The surface this antibody Fv covers is mostly helical, with a hydrophobic patch beside a run of polar side chains that leads into a short loop. It belongs to a PIN family toxin, part of a toxin-antitoxin system from the Microgenomates group.

Target sequence: MEDNLPRIVIDTNVIISALVFGGNSKIIIEKLIKREFIAYTSPQLISELLEILLQKFNFSDEMIKKVEVQINSLSHVVYPTVEINIARDRDDNRVLEVAEESESSIIVTGDKDLLSLKVYKNIIIMNPKVFLEIIGN

Starting binder: VH: EVQLVESGGGLVQPGGSLKLSCAASGFDDDAYIINWVRQAPGKGLEWVARIIDSSLIPDTYYADSVKDRFTISRDDSKNTAYLQMNNLKTEDTAVYYCARPDAEGYSPFAYWGQGTLVTVSS VL: QTVVTQEPSLTVSPGGTVTLTCGSSTGAVTTDHNANWVQQKPGQAPRGLIGSTSERYSGTPARFSGSLLGGKAALTLSGVQPEDEAEYYCLLGYSDSNVFGGGTKLTVL

Co-folded model of the target and the binder:
Amino acid sequence: MEDNLPRIVIDTNVIISALVFGGNSKIIIEKLIKREFIAYTSPQLISELLEILLQKFNFSDEMIKKVEVQINSLSHVVYPTVEINIARDRDDNRVLEVAEESESSIIVTGDKDLLSLKVYKNIIIMNPKVFLEIIGN
Amino acid sequence: EVQLVESGGGLVQPGGSLKLSCAASGFDDDAYIINWVRQAPGKGLEWVARIIDSSLIPDTYYADSVKDRFTISRDDSKNTAYLQMNNLKTEDTAVYYCARPDAEGYSPFAYWGQGTLVTVSS
Amino acid sequence: QTVVTQEPSLTVSPGGTVTLTCGSSTGAVTTDHNANWVQQKPGQAPRGLIGSTSERYSGTPARFSGSLLGGKAALTLSGVQPEDEAEYYCLLGYSDSNVFGGGTKLTVL
Repeated sequence: MEDNLPRIVIDTNVIISALVFGGNSKIIIEKLIKREFIAYTSPQLISELLEILLQKFNFSDEMIKKVEVQINSLSHVVYPTVEINIARDRDDNRVLEVAEESESSIIVTGDKDLLSLKVYKNIIIMNPKVFLEIIGN
Repeated sequence: EVQLVESGGGLVQPGGSLKLSCAASGFDDDAYIINWVRQAPGKGLEWVARIIDSSLIPDTYYADSVKDRFTISRDDSKNTAYLQMNNLKTEDTAVYYCARPDAEGYSPFAYWGQGTLVTVSS
Repeated sequence: QTVVTQEPSLTVSPGGTVTLTCGSSTGAVTTDHNANWVQQKPGQAPRGLIGSTSERYSGTPARFSGSLLGGKAALTLSGVQPEDEAEYYCLLGYSDSNVFGGGTKLTVL
């Protein structure tokens, strides 16, 4: 039942890792495709993802559009209205904003600055390996 | 230690074929993006091909100079990329390098192999 | 037919500053071209220095910086060392291809 599924935010670096480097991040995206949890994102997080794929990996325009369509189809898009400024990196604050707006309980990230927070309000911040252990990989 | 090793180079006549390999070892991850770059003797670098061997968004790209003659591929179980070169021409004579990205900084040409020499001569 | 243009050679004194440029035949170079700079010393494999216009690769000395300057990608070396004598290639990305410049031979005298 979808009502009992974990509600999470997947940081941009995990999605990039799944697309380019595989490993635990790939397994997380495969579980998302199978609808084993509910993922939330925002226009800002999607834009960050697509800019990195273009500007660091030279993904073609066709590939960028495919990734955008897939992420939108796999995720619920939210539009946070409250700014959060507790992380040093502005992009990390965008992840926190999505998690708070969506009432997600988990953030999955490889970013050491976000991981160092451990918990933000009632939101648990963990790496891909820990997340897979929790959901029964 | 991390390592990329190209192999399969050699002497071939025009119109012939060779298959190059790029074997990766010692990495903590399986980079799905591999680039081939070549350098003709005494000349500069030339980008040849790229593969994105992601089961999620697979794709391949080729320089115009090799399109329809070269095919890039990858075997994930061996962590090895390949460059099948057909209908070889004398202008394909070069040292062929493979390169892969670094996961930490997303630097697309972070690791290079030592190169393998392909000589196309009649 | 896309051409990426670099100075063929430049000379700089030890401790000096030099800027290498990288132009595109298609027009101004932007961040979407994902300029990468690659160093190659004689008899060695190439080494990546900078990607995404200005981002240093791991292990790239701080004296190397990348930027956009006057519609071109630029590599600036400040406080040049003798070991910086090498050939430097610029790589620009386009929608379906990547193109290297002809390379700049940097001489440190």

Binder residues carry HC or LC for the heavy or light chain, and unprefixed residues are the target's. Numbering is sequential along each chain, following no antibody scheme. All structures and effects on binding are computed, so treat them as plausible guesses rather than measurements.

The first variant makes two swaps, LC D32R and LC E55D. The original aspartate rests against L54 and hydrogen-bonds to Q55, while the glutamate forms a salt bridge with K56. Predicted affinity is badly compromised. The arginine keeps L54 and pairs with D61 but gives up Q55, and the shorter acid still reaches K56. A new salt bridge apparently need not repay what is lost.

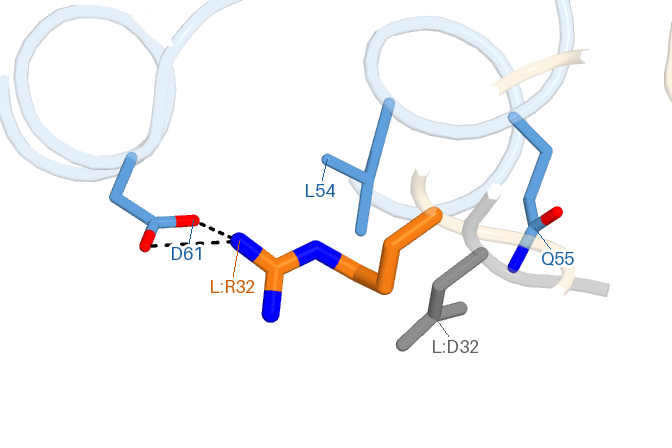
LC D32R, with the old side chain gray, the new one orange, and target residues L54, Q55 and D61 blue. Only one of the repeated predictions is pictured each time, with dashes for its possible hydrogen bonds; some don't hold up in repeat predictions, and the text doesn't count them.

LC D32V alone replaces that same partner of L54 and Q55. The computed effect on affinity is strongly detrimental. No reliable bound arrangement emerges, but valine's side chain cannot hydrogen-bond, so losing the Q55 bond could explain both results at this position.

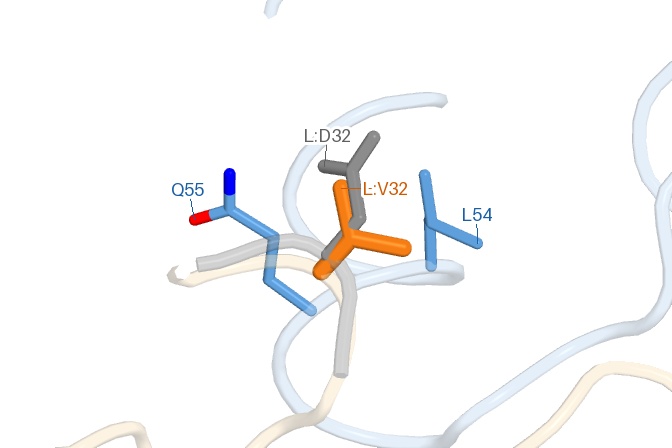
LC D32V beside target L54 and Q55.

HC I52Y puts an aromatic ring in place of an isoleucine lying against F59. Given this swap, the binder is predicted to bind far worse. Its placement becomes uncertain; perhaps tyrosine is too bulky for the space beside F59.

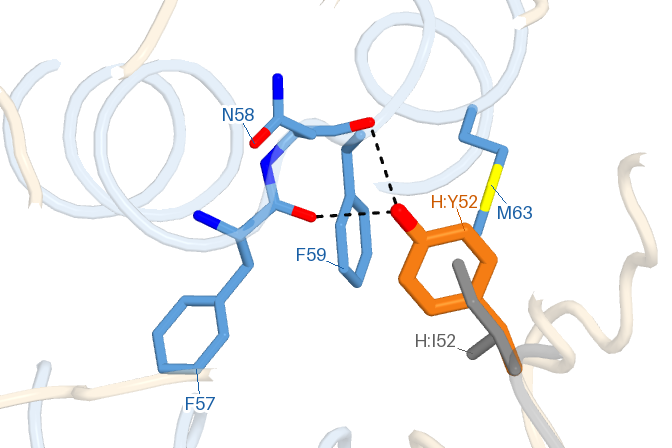
HC I52Y with target F57, N58, F59 and M63.

Next come HC Y106A and LC G93Y. The original tyrosine nestles among I16, F21, I52, K56 and F57, whereas the glycine only grazes N58. For predicted binding, the pair is very harmful. The new contacts cannot be trusted. Removing so well surrounded a ring probably costs hydrophobic packing, though the added tyrosine may share the blame.

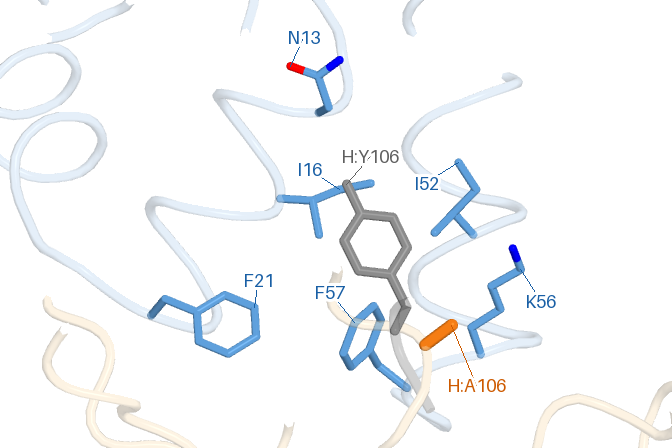
HC Y106A among target I16, F21, I52, K56 and F57.

HC I57V trims a side chain touching L19, F59 and M63, and HC R100V replaces one at the fringe of F21. With both in place, the binder appears in the model to fall far short of the running best, still the starting design. The complex is too uncertain to interpret, leaving both thinner packing and the lost charge as possible causes.

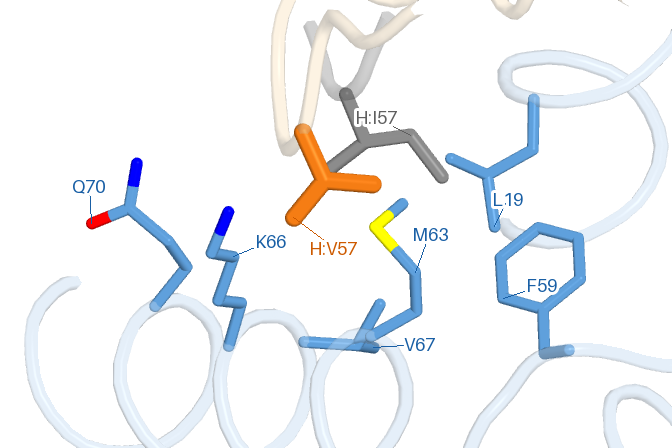
HC I57V near target L19, F59, M63 and V67.

HC S54N and LC S52I replace serines that hydrogen-bond to the target backbone, at L19 and Q55 respectively. The binder is expected to bind much less tightly. There is no dependable structure to inspect, but isoleucine lacks a hydroxyl, and asparagine may be too long for such a close approach.

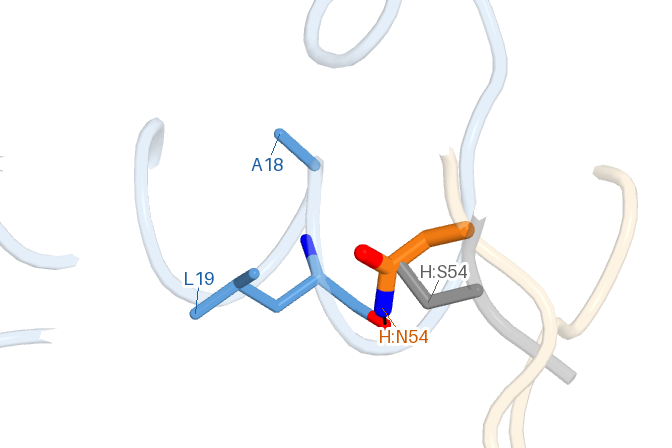
HC S54N beside target A18 and L19.

LC S95N and LC N98W alter CDR-L3, the light chain's third binding loop, where the old residues merely brush S60 and N58 respectively. Predicted affinity is greatly improved, and both swaps enter the running best. LC N95 remains marginal, but LC W98 lies against N58, and the LC S97 backbone gains a hydrogen bond to that residue. The broad ring may help seat the loop, although neither swap is tested alone.

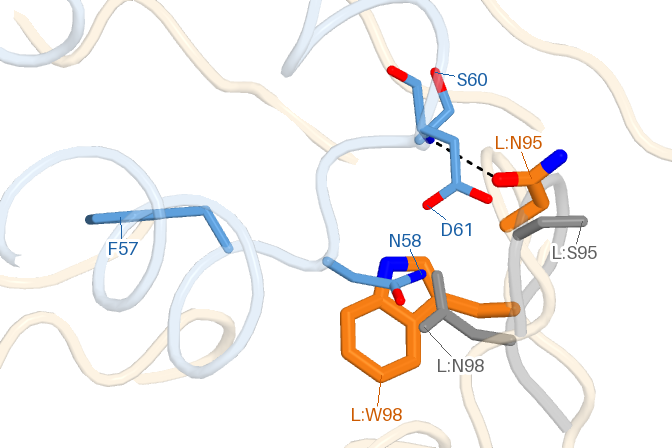
LC S95N and LC N98W with target F57, N58, S60 and D61.

HC Y106W enlarges the ring amid I16, F21, I52, K56 and F57, while LC G93Y again replaces the glycine near N58. The modelled effect on affinity is detrimental. Tryptophan trades K56 for N13 and the new tyrosine meets N58, but HC S54 loses its bond to L19. The combined bulk may shift the binder enough to disturb other contacts.

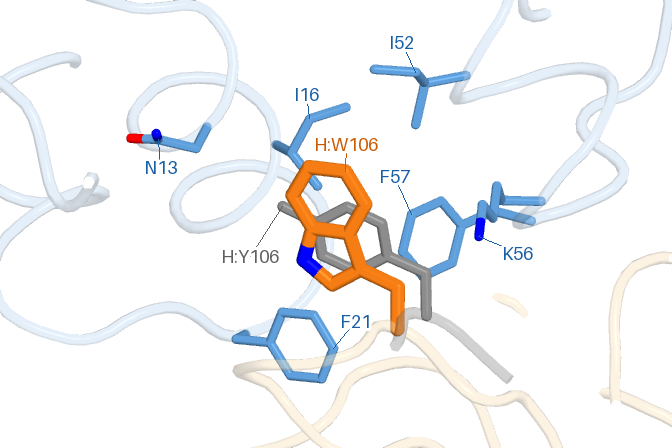
HC Y106W among target N13, I16, F21, I52, K56 and F57.

LC T31V changes a residue that scarcely reaches Q55, and LC S97N changes one whose backbone bonds to N58. Given these swaps, the binder is expected to bind about as well as before, and neither is kept. Valine finds no steady partner and the backbone bond survives, suggesting that these side chains contribute little.

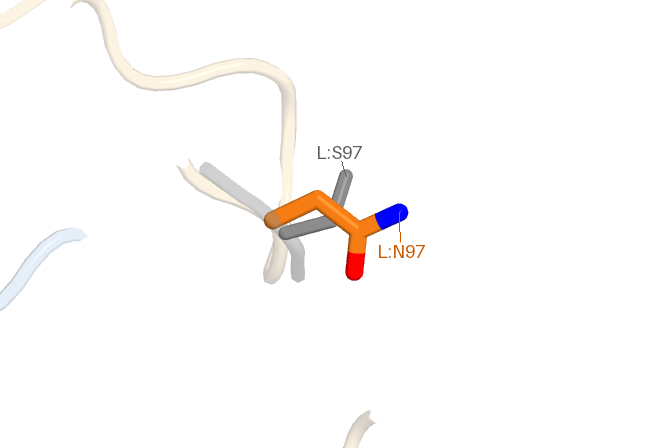
LC S97N, with no target residue close enough to draw.

LC G93N on its own gives an amide to the glycine bordering N58. For binding, this is predicted to be harmful. The asparagine touches N58 and hydrogen-bonds to it, yet LC N34 rearranges its contacts around L54 and Q55, and HC I33 leaves F59. As with tyrosine here, a side chain may take up room the interface needs.

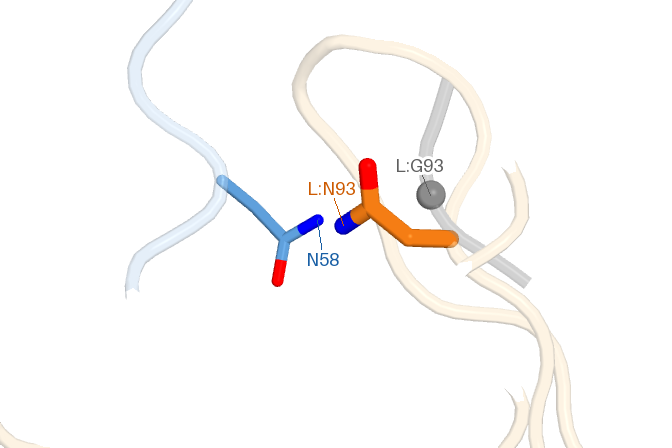
LC G93N beside target N58.

Another variant combines LC D32R with the reversion LC W98N, replacing the aspartate bonded to Q55 and the ring against N58. In the prediction, it underperforms the running best by a wide margin. Arginine again finds L54 and D61, while asparagine hardly reaches N58. Both the lost hydrogen bond and the lost packing plausibly contribute.

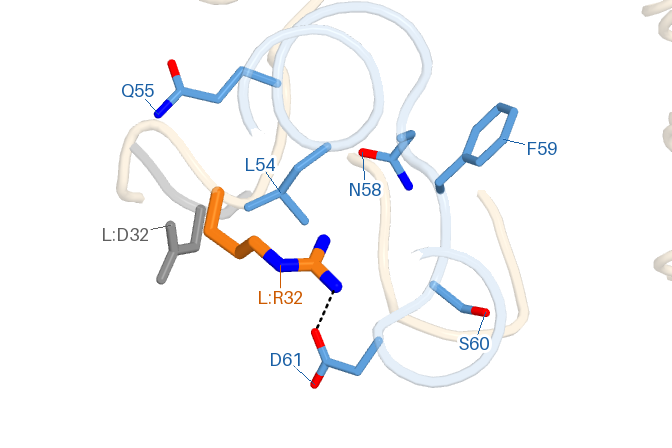
LC D32R with target L54, Q55, N58 and D61.

HC Y32P replaces a tyrosine that covers V20, G22 and K26, hydrogen-bonds to K26, and pairs backbone to backbone with V20. Binding is expected to be far weaker. Proline touches L19 through G22 but makes neither bond, and HC I33 loses F57 and F59. Proline's rigidity and missing backbone NH are likely reasons.

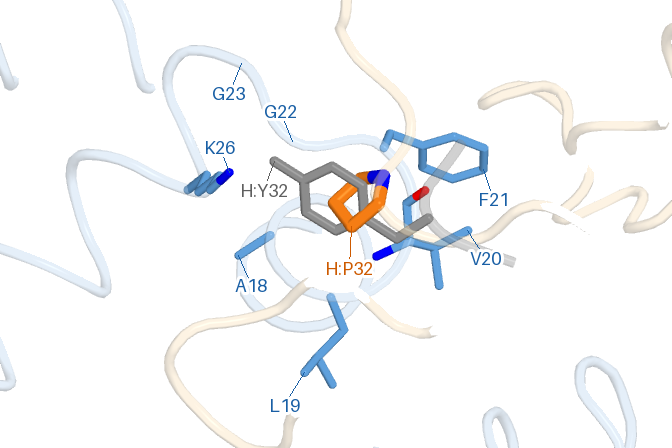
HC Y32P against target L19, V20, F21, G22 and K26.

HC Y32N exchanges the same tyrosine, over V20, G22 and K26, for a small amide. Predicted affinity is compromised, though less than with proline. Asparagine keeps both bonds and adds others to the A18 and L19 backbone, but HC R50 and HC S54 lose theirs to N58 and L19. Extra polar contacts seem a poor substitute for the ring on this hydrophobic patch.

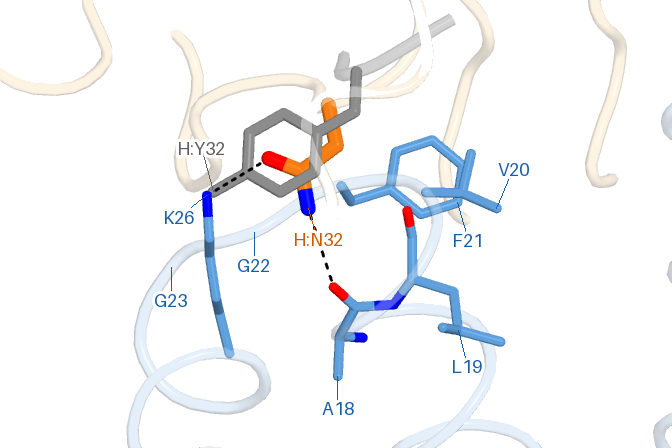
HC Y32N against target A18, L19, V20 and K26.

LC D96G removes a side chain resting on S60. The computed effect on affinity is beneficial, and the swap joins the running best. The glycine backbone hydrogen-bonds to N58, and framework residue HC Y61 now touches and bonds to S60. Glycine's flexibility probably lets the loop settle closer; shedding a negative charge near D61 might also help.

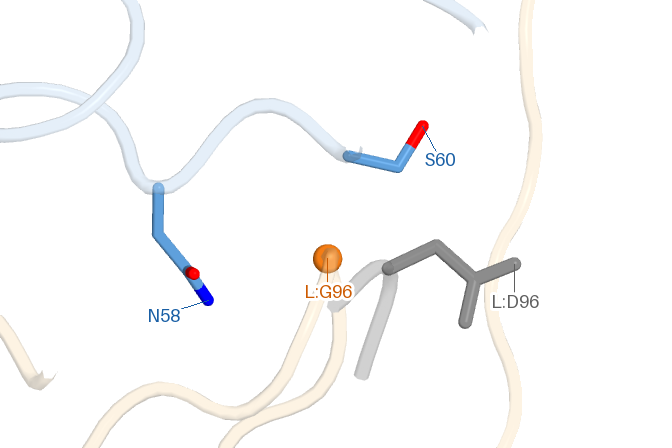
LC D96G beside target N58 and S60.

HC A31F enlarges an alanine sitting against F21, and LC S97L replaces the serine whose backbone bonds to N58. With these swaps the binder is predicted to bind worse, so neither is kept. Leucine preserves the backbone bond, while phenylalanine only skims F21. The ring may not fit where the methyl does, though leucine's effect cannot be separated out.

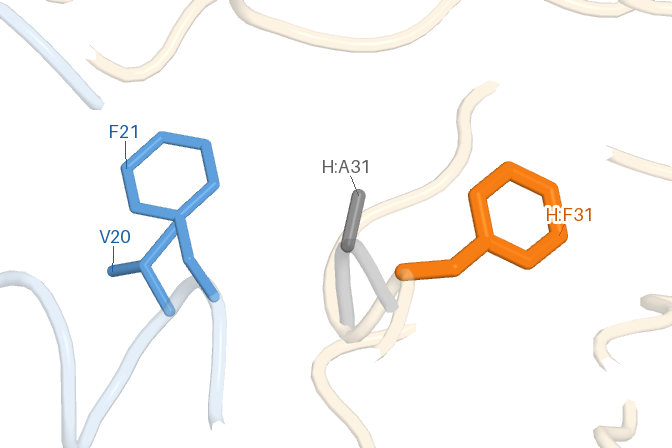
HC A31F near target V20 and F21.

The best design overall carries LC S95N, LC D96G and LC N98W, all in CDR-L3, and is predicted to bind far better than the start. In its confidently modelled interface, LC N95 also rests on S60 and bonds to the D61 backbone.

Final binder: VH: EVQLVESGGGLVQPGGSLKLSCAASGFDDDAYIINWVRQAPGKGLEWVARIIDSSLIPDTYYADSVKDRFTISRDDSKNTAYLQMNNLKTEDTAVYYCARPDAEGYSPFAYWGQGTLVTVSS VL: QTVVTQEPSLTVSPGGTVTLTCGSSTGAVTTDHNANWVQQKPGQAPRGLIGSTSERYSGTPARFSGSLLGGKAALTLSGVQPEDEAEYYCLLGYNGSWVFGGGTKLTVL

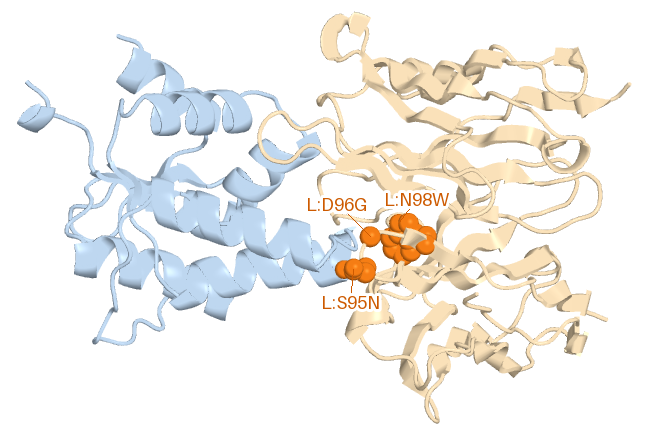
The whole final complex, with the target pale blue, the binder pale orange, and side chains that differ from the start as orange spheres.

The predictions favor a binder that covers both the hydrophobic patch and its polar border. Over I16, L19, V20, F21, F57, F59 and M63, that means tyrosines at HC 32 and HC 106 and isoleucines at HC 52 and HC 57. Along the border, it means aspartate at LC 32 for Q55 and an acid at LC 55 for K56, while small hydroxyls at HC 54 and LC 52 reach exposed target backbone. Several of these preferences rest only on paired swaps.

The gains come around N58 and S60, where the predictions favor asparagine at LC 95 together with tryptophan at LC 98, and a glycine at LC 96 that offers its backbone. They disfavor side chains at LC 93, proline at HC 32, larger rings in already packed sites, and new polar contacts bought at the expense of existing ones.